# Tuning a minibinder against a DUF4232 domain protein

The target is a DUF4232 domain-containing protein from Jatrophihabitans sp., possibly just one domain of it.

Target sequence: MSRVSGCATSALTVAALRGSGAAGHQYAFLQFTNKSAKQCSLTGFPGVQLLRGGVLLGKPAARANKPATTVQLAPGRSATARLVGDSTCNAEKSDSIQIYPPNRTEKVVVPLSIRGCPLTIDPVIPS

Starting binder, 83 residues: DPMTPEDLRFMILMLRAIQAEEDPEDKAVMEGFLGRMHEAVDKGDKAARELIRRRFRDFPRNSPRYRDRYRDLPGFDVDAFLQ

Predicted structure:
């Protein structure tokens, strides 16, 4: 049996899609697309922390109490993790978010404007 | 009942449809549906997710300009969305 390697950060296009808010919550989708020519996998939870003006805003997102899953990504396929946050605190809004793909230490920074309130990150699922 | 990949894909399509909507009243209604969808996902409420899907699909049906609003939205299949 062959094993599929984990996606290096450099193999991924990473995007943050700001979702609608509801009932004191704010939402975003973190989407990881395999831009390489080889299949690779993503397992578990992205590391996430907001930024404003290049400075850390708030704490790293806590992991949701949900089981980690493994997503196999053929070239051009995507996985997504949902980001859920409190929106009722008086924190400033971010201008970006730093994202570590699951099990990676190399990050990507992308635009995202949400309040620097406590966040929870879901594990990736296919999208 | 956990969120499925299909639920997630539908929410991303809802978000893109909202972003393309130019009428502020229609946009606000659509944002309400997405907010309710997020709540149903948080509660694991499968029946609520299915109801919201149907109501969101039905909302633009009476618009004479529905297909023109969504025709060029990247990754959005208006015909599949209406089914």

The site is a face of the target's β-strands, bordered by loops. Binder helix 1 lays Leu8, Met11, Ile12 and Leu15 around target Phe29. Helix 2 brings His38 and Asp42 to target Tyr27 and Arg82.

All structures and binding outcomes here are computed, not measured. Mutations are always in the binder, and each mutant is made from and compared with the parent, the best design so far.

## Mutant 1

Do Leu8Pro and Glu31Lys make binding stronger or weaker?

Prediction: Much weaker. The mutant cannot be placed reliably on the target. Binder Leu8 rests against target Phe29, Thr80 and Ile125, while binder Glu31 only grazes target Ser20. Proline shortens a well-packed side chain and may disturb helix 1, making it the likelier cause.

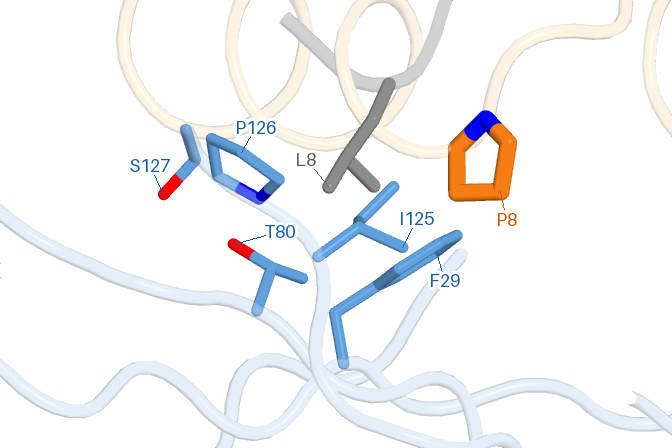
Leu8Pro near target Phe29, Thr80 and Ile125, with the old side chain gray, the new one orange and target residues blue. The close-ups each come from a single predicted structure, whose polar contacts are dashed; the text follows the consensus of the predictions, so the two can differ.

## Mutant 2

Would Pro5Asp and Leu8Ser hurt how the binder sticks?

Prediction: Yes, badly. Again no dependable pose emerges. Binder Pro5 lies against target Pro126, next to the patch that binder Leu8 covers. Both replacements are polar and probably suit these largely nonpolar contacts poorly.

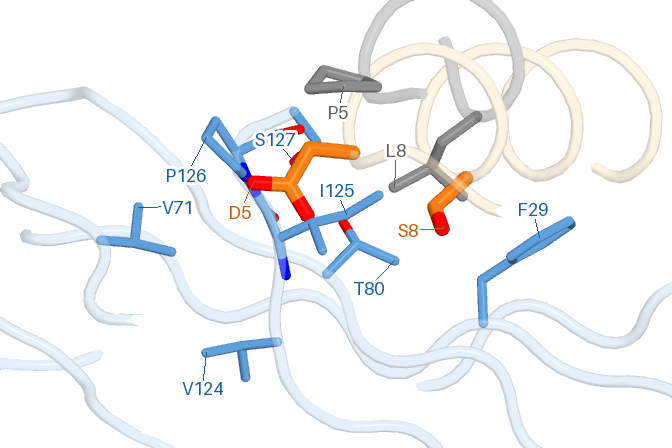
Leu8Ser and Pro5Asp, laid onto the parent's pose, near target Phe29, Thr80, Ile125 and Pro126.

## Mutant 3

Are Leu15Ala and Phe76Tyr likely to make the binder stickier?

Prediction: Yes, stickier. Binder Ala15 keeps leucine's contacts with target Leu17 and Phe29, though not Arg18. Binder Ile12 now reaches target Thr80, Arg16 hydrogen-bonds to target Gln31, and Leu34 meets target Gly19, while Val41 leaves target Arg82.

The smaller side chain may let the helices settle against the strands. Binder position 76 has no lasting target contact, but its contribution is not tested separately. Both mutations enter the new parent.

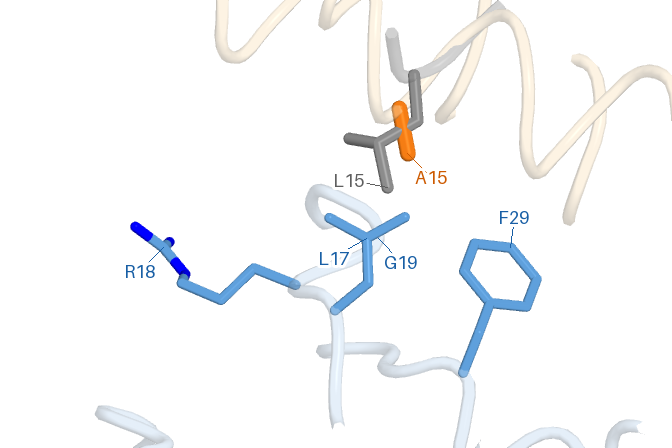
Leu15Ala beside target Leu17, Arg18, Gly19 and Phe29.

## Mutant 4

True or false: Ala15Val, Glu39Met and Asp42Glu together favor binding.

Prediction: False; they disfavor it. Binder Val15 keeps target Phe29 but loses Leu17. The longer Glu42 retains the salt bridge to target Arg82 but drops the hydrogen bond to target Tyr27. Met39 extends its reach from target Ala22 to Ala23, yet the parent stays ahead.

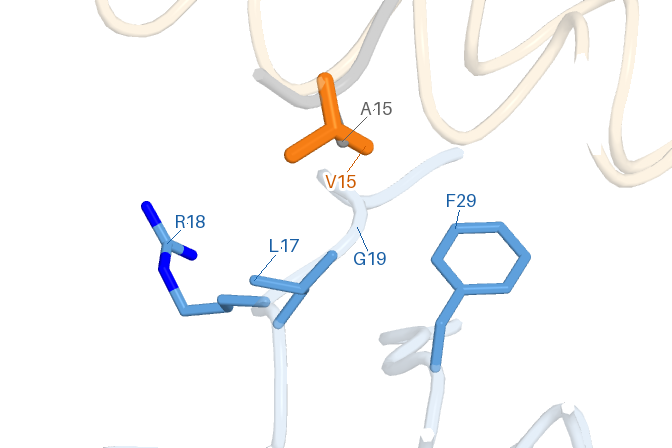
Ala15Val beside target Leu17, Arg18, Gly19 and Phe29.

## Mutant 5

If the binder carried Leu13Ile, Glu39Leu and Arg71Gly, would binding get stronger?

Prediction: No, it would stay about the same. Binder Leu39 touches target Ala22 and Ala23, where glutamate meets only Ala22. Binder positions 13 and 71 make no regular target contact before or after. The added packing brings no net gain in this combination, so the parent is kept.

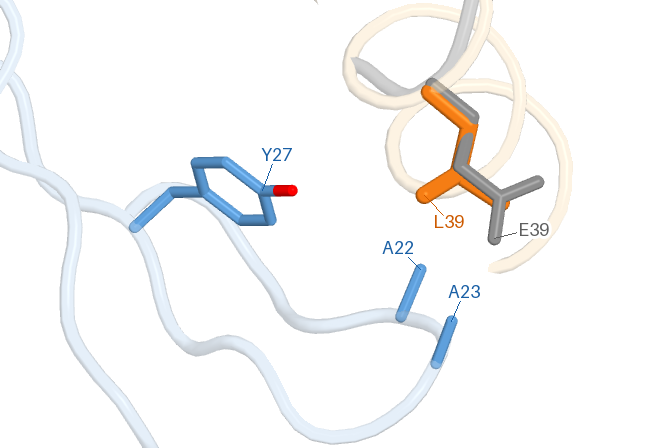
Glu39Leu near target Ala22, Ala23 and Tyr27.

## Mutant 6

Is binding better after Met11Glu, Gln19Leu and Glu31Arg, or not?

Prediction: It is far worse. The binder adopts a different pose. Its Glu11 still touches target Phe29 and now hydrogen-bonds to target Ser20, its Leu19 lies against target Ala15, Leu17 and Gln31, and its Arg31 brushes target Leu17.

Replacing methionine with a charge beside an aromatic ring may drive the shift. New contacts need not mean a better interface.

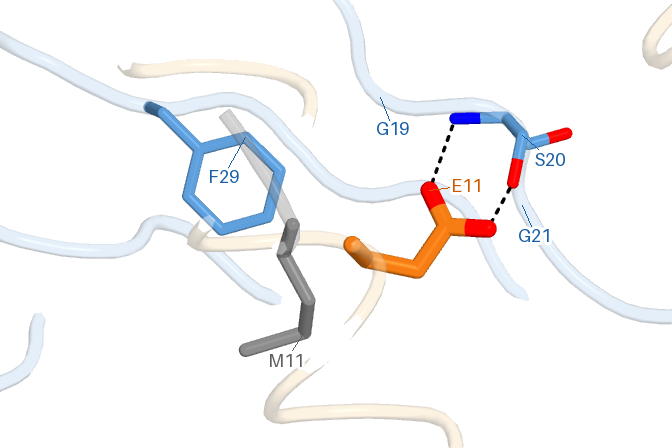
Met11Glu near target Gly19, Ser20, Gly21 and Phe29.

## Mutant 7

Stronger or weaker: which describes binding with Ile12Leu, Leu34Arg and His38Trp?

Prediction: Much weaker. The modelled pose becomes unreliable. In the parent, Ile12 covers target Phe29 and Thr80, and Leu34 covers target Gly19 and Ser20. Binder His38 sits against target Tyr27 and Phe29 and hydrogen-bonds to target Arg82 and the Gly19 backbone. A changed shape, a new charge and a bulkier ring could each upset this fit.

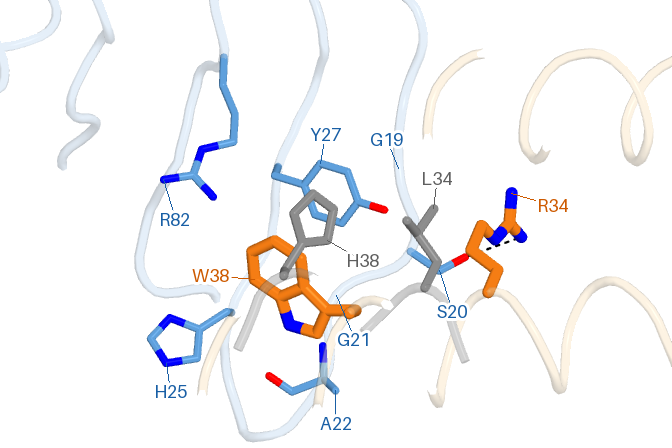
His38Trp and Leu34Arg near target Gly19, Ser20, Tyr27 and Arg82.

## Mutant 8

Would Met11Ile and Glu39Ile hurt binding?

Prediction: Yes, they would. Binder Ile11 still meets target Phe29, and Ile39 still meets target Ala22. Elsewhere, Arg16 gains contact with target Leu17, but Ile12 and Ala15 come off target Phe29, and His38 loses its hydrogen bond to target Arg82. Isoleucine branches close to the backbone and may shift how the helices sit.

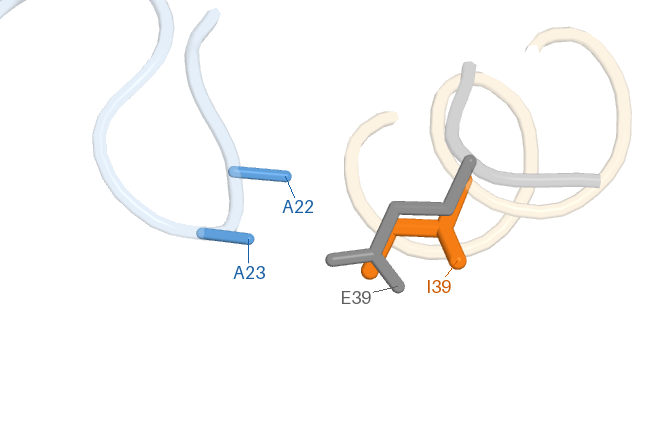
Glu39Ile beside target Ala22 and Ala23.

## Mutant 9

Are Arg9Pro, Ile12Leu and Leu34Ile likely to make the binder stickier?

Prediction: No, far less sticky. No trustworthy pose is found. Binder Arg9 lies against target Ser127, and proline here removes a backbone NH within helix 1. The other two swaps remain nonpolar but reshape the binder's contacts with target Phe29 and Thr80, and with Gly19 and Ser20. Proline is a plausible cause, though not an isolated one.

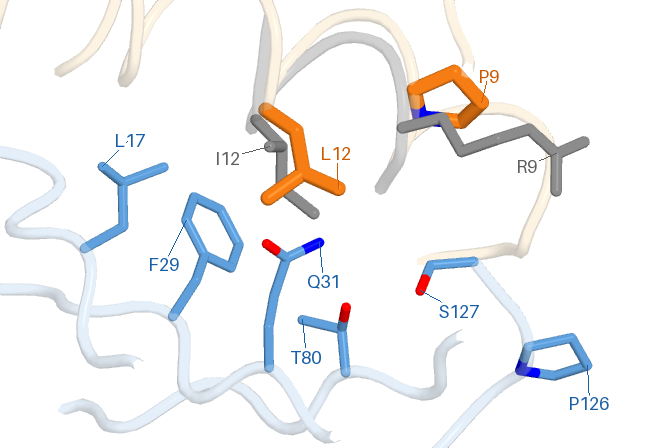
Ile12Leu and Arg9Pro near target Phe29, Thr80 and Ser127.

## Mutant 10

True or false: Leu8Phe, Ile12Pro and Ala15Ile together favor binding.

Prediction: False; they strongly disfavor it. The binder's placement becomes uncertain. All three parent side chains touch target Phe29. The mutant enlarges two and puts a helix-breaking proline between them, so a nonpolar surface alone is probably not enough without the matching shape.

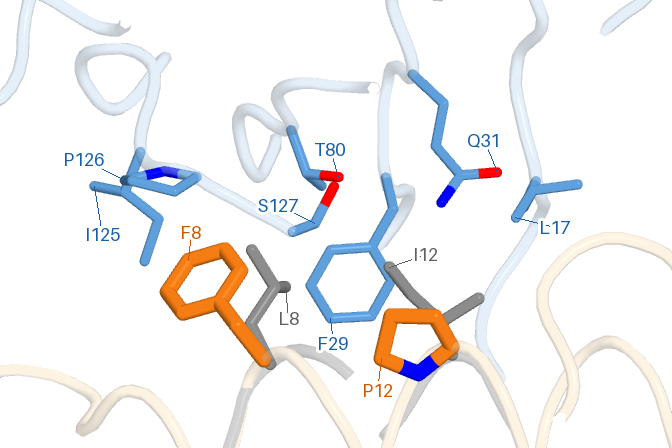
Leu8Phe and Ile12Pro near target Phe29, Thr80 and Ile125.

## Mutant 11

If the binder carried Leu34Phe and His38Tyr, would binding get stronger?

Prediction: No, it would weaken greatly. Binder Phe34 leaves target Gly19 and Ser20 for Tyr27 and Phe29, where histidine used to sit. Binder Tyr38 moves to target His25 and Val84, without either of histidine's hydrogen bonds.

Binder Glu39 also loses target Ala22, and Asp42 its bond to target Tyr27. Helix 1 picks up contacts with target Leu17 and Arg18, but the larger rings appear to displace helix 2.

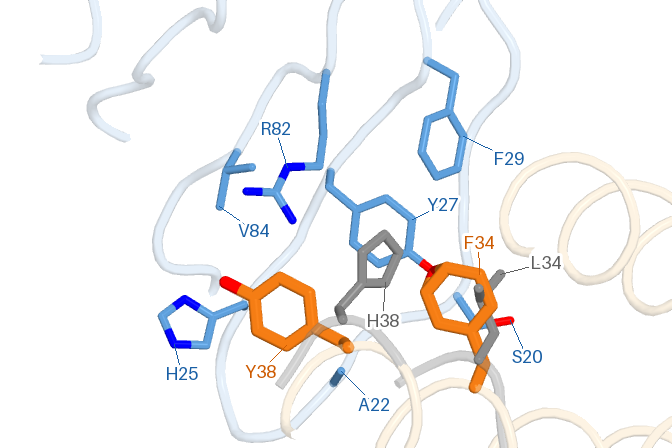
His38Tyr and Leu34Phe near target His25, Tyr27, Phe29 and Val84.

## Mutant 12

Is binding better after Arg9Lys and Met11Ile, or not?

Prediction: It is much worse. Both swaps look conservative, yet the complex has no convincing pose. Binder Arg9 contacts target Ser127, and Met11 contacts target Phe29. Met11Ile also appears in mutant 8, which raises suspicion of it, but the contacts do not explain so large a drop.

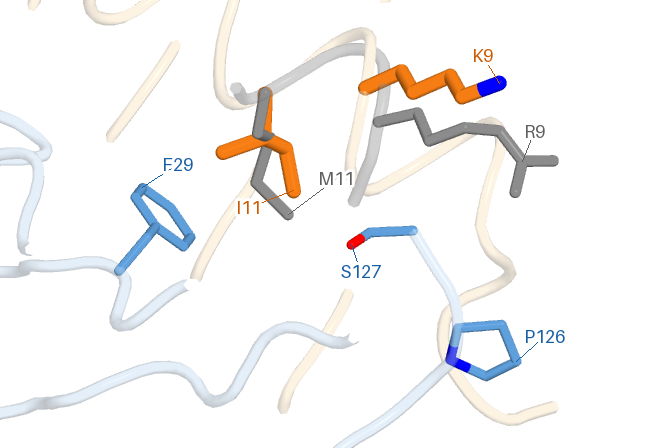
Arg9Lys and Met11Ile near target Phe29, Pro126 and Ser127.

## Mutant 13

Do Arg16Asn, Glu31Gln and His38Trp make binding stronger or weaker?

Prediction: Far weaker. The shorter binder Asn16 loses the hydrogen bond to target Gln31. Binder Trp38 keeps the bond to the target's Gly19 backbone and packs against target Tyr27, Phe29 and Arg82, but no longer hydrogen-bonds to Arg82. Unlike histidine, tryptophan has no ring nitrogen free to accept such a bond.

Binder Glu39 also leaves target Ala22, while binder position 31 still just skims target Ser20.

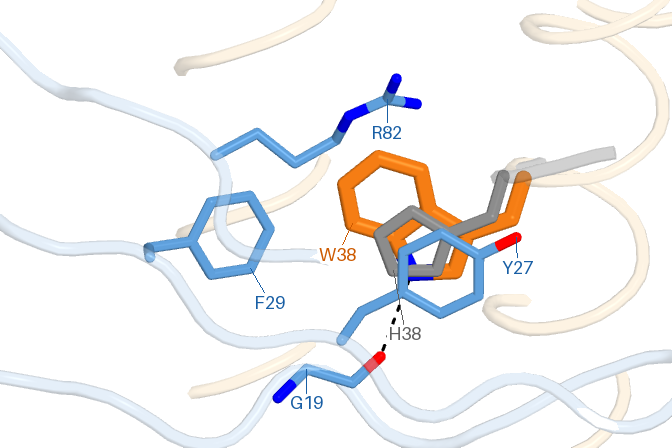
His38Trp among target Gly19, Tyr27, Phe29 and Arg82.

## Mutant 14

Would Met3Gln and Glu39Met hurt how the binder sticks?

Prediction: Yes, they would. Binder Gln3 settles against target Ile125, where methionine only brushes target Arg82, Asp122 and Ile125. Binder Met39 adds target Ala23 to its Ala22 contact, as in mutant 4. These contacts offer no clear reason for the decline.

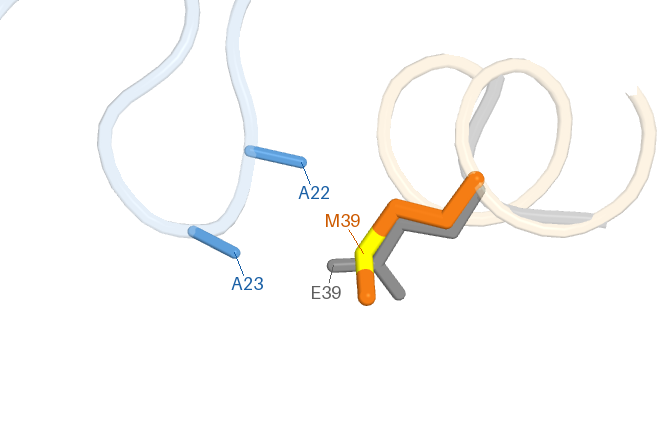
Glu39Met beside target Ala22 and Ala23.

## Mutant 15

Are Ala15Val and Glu31Phe likely to make the binder stickier?

Prediction: No, much less sticky. Binder Val15 again loses target Leu17, and Ile12 comes off target Phe29. Binder Phe31 now rests on target Ser20, Met3 on target Arg82 and Arg16 on target Leu17, but these do not compensate. Together with mutant 4, this suggests that even valine crowds position 15.

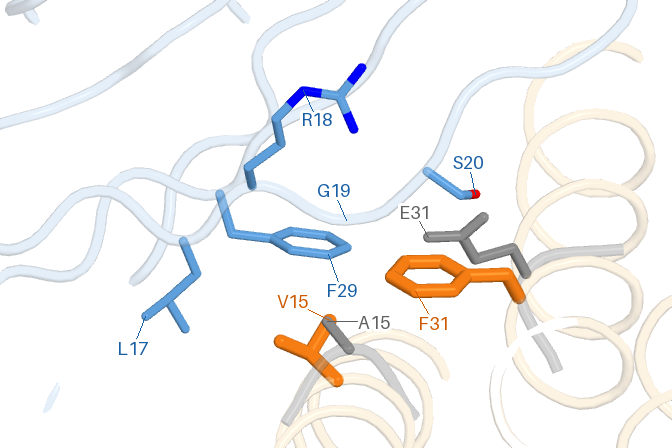
Ala15Val and Glu31Phe near target Leu17, Ser20 and Phe29.

## Mutant 16

True or false: Asp1Ser, Glu39Leu and Asp58Ala together favor binding.

Prediction: True. Binder Leu39 spans target Ala22 and Ala23, a nonpolar spot that plausibly suits it better than glutamate, and Arg16 gains packing against target Leu17. Binder positions 1 and 58 stay clear of regular target contact.

Glu39Leu brings no net gain in mutant 5, so it cannot take sole credit. Removing the two aspartates may matter indirectly. All three mutations pass into the new parent.

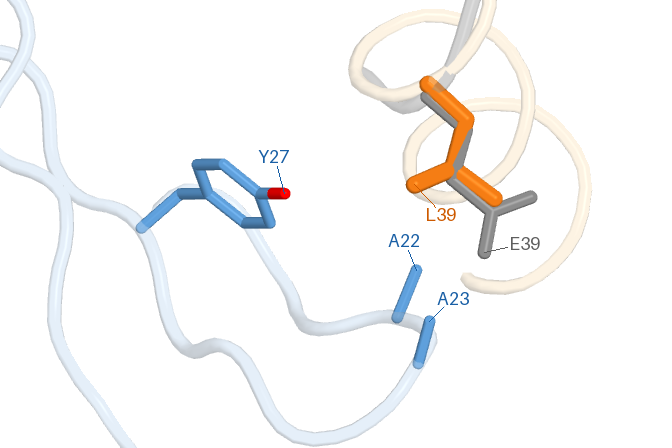
Glu39Leu near target Ala22, Ala23 and Tyr27.

## Mutant 17

If the binder carried Gly35Ile and His38Trp, would binding get stronger?

Prediction: No, it would weaken sharply. Binder Gly35 only skims target Gly21 and Ala22, whereas Ile35 presses on target Ser20 and Ala22. Binder Trp38 adds contact with target Val84 but loses both of histidine's hydrogen bonds, and Leu39 leaves both target alanines. The extra bulk probably props helix 2 away from its seat.

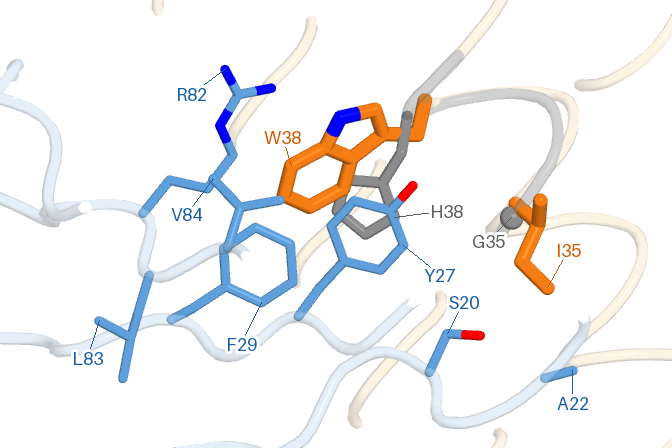
His38Trp and Gly35Ile near target Ser20, Ala22, Tyr27, Arg82 and Val84.

## Mutant 18

Is binding better after Ala15Leu and His38Tyr, or not?

Prediction: It is far worse. Binder Tyr38 touches target Ser20, Tyr27 and Phe29 but makes neither of histidine's hydrogen bonds. Binder Leu15 keeps target Phe29 and trades Leu17 for Arg18 and Gly19.

The three contacts gained in mutant 3 also vanish: Ile12 with target Thr80, Arg16 with target Gln31, and Leu34 with target Gly19. That supports the idea that a small residue at position 15 makes room for them.

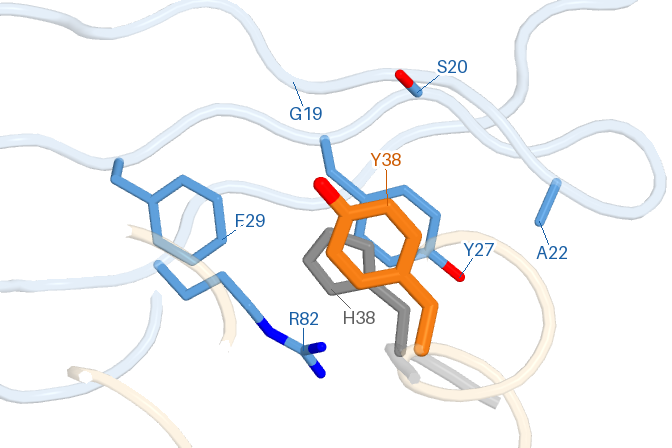
His38Tyr near target Gly19, Ser20, Tyr27, Phe29 and Arg82.

## Mutant 19

Stronger or weaker: which describes binding with Ala17Ile, Leu51Glu and Arg69Lys?

Prediction: Neither; about equal. These binder positions, in helices 1, 3 and 4, have no persistent target contact before or after, which probably explains the tolerance. The parent is kept.

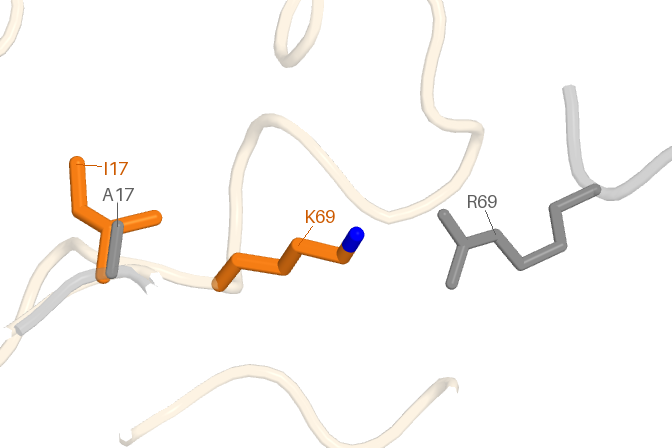
Ala17Ile and Arg69Lys, with no target residue close enough to be drawn.

## The best design

Mutant 16 is the best overall, with a confidently modelled interface and far better predicted binding than the start. It carries Asp1Ser, Leu15Ala, Glu39Leu, Asp58Ala and Phe76Tyr.

Final sequence: SPMTPEDLRFMILMARAIQAEEDPEDKAVMEGFLGRMHLAVDKGDKAARELIRRRFRAFPRNSPRYRDRYRDLPGYDVDAFLQ

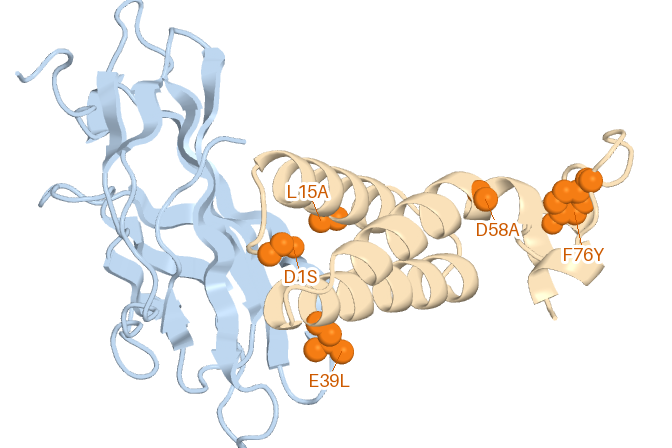
The whole final complex, with the target pale blue, the binder pale orange and side chains that differ from the start as orange spheres.

## What this target wants

Every mutant combines changes, so these preferences are inferred from patterns.

On helix 1, the predictions favor a fitted nonpolar surface around target Phe29: Leu8, Met11, Ile12 and a small Ala15. Binder Pro5 and Arg9 meet the target's tail at Pro126 and Ser127, and the long Arg16 hydrogen-bonds to target Gln31.

On helix 2, they favor Leu34 against target Gly19 and Ser20, with little bulk at position 35. Binder His38 combines compact packing with hydrogen bonds to target Arg82 and the Gly19 backbone, and every mutant replacing it fares far worse. Asp42 supplies the negative charge for target Arg82. Leu39 suits target Ala22 and Ala23, though its own benefit is uncertain.

The predictions argue against prolines at binder positions 8, 9 and 12, polar side chains at 8 and 11, isoleucine at 11, anything larger than alanine at 15, and bigger rings at 38. They favor side chains that leave both helices seated over those that merely add a contact.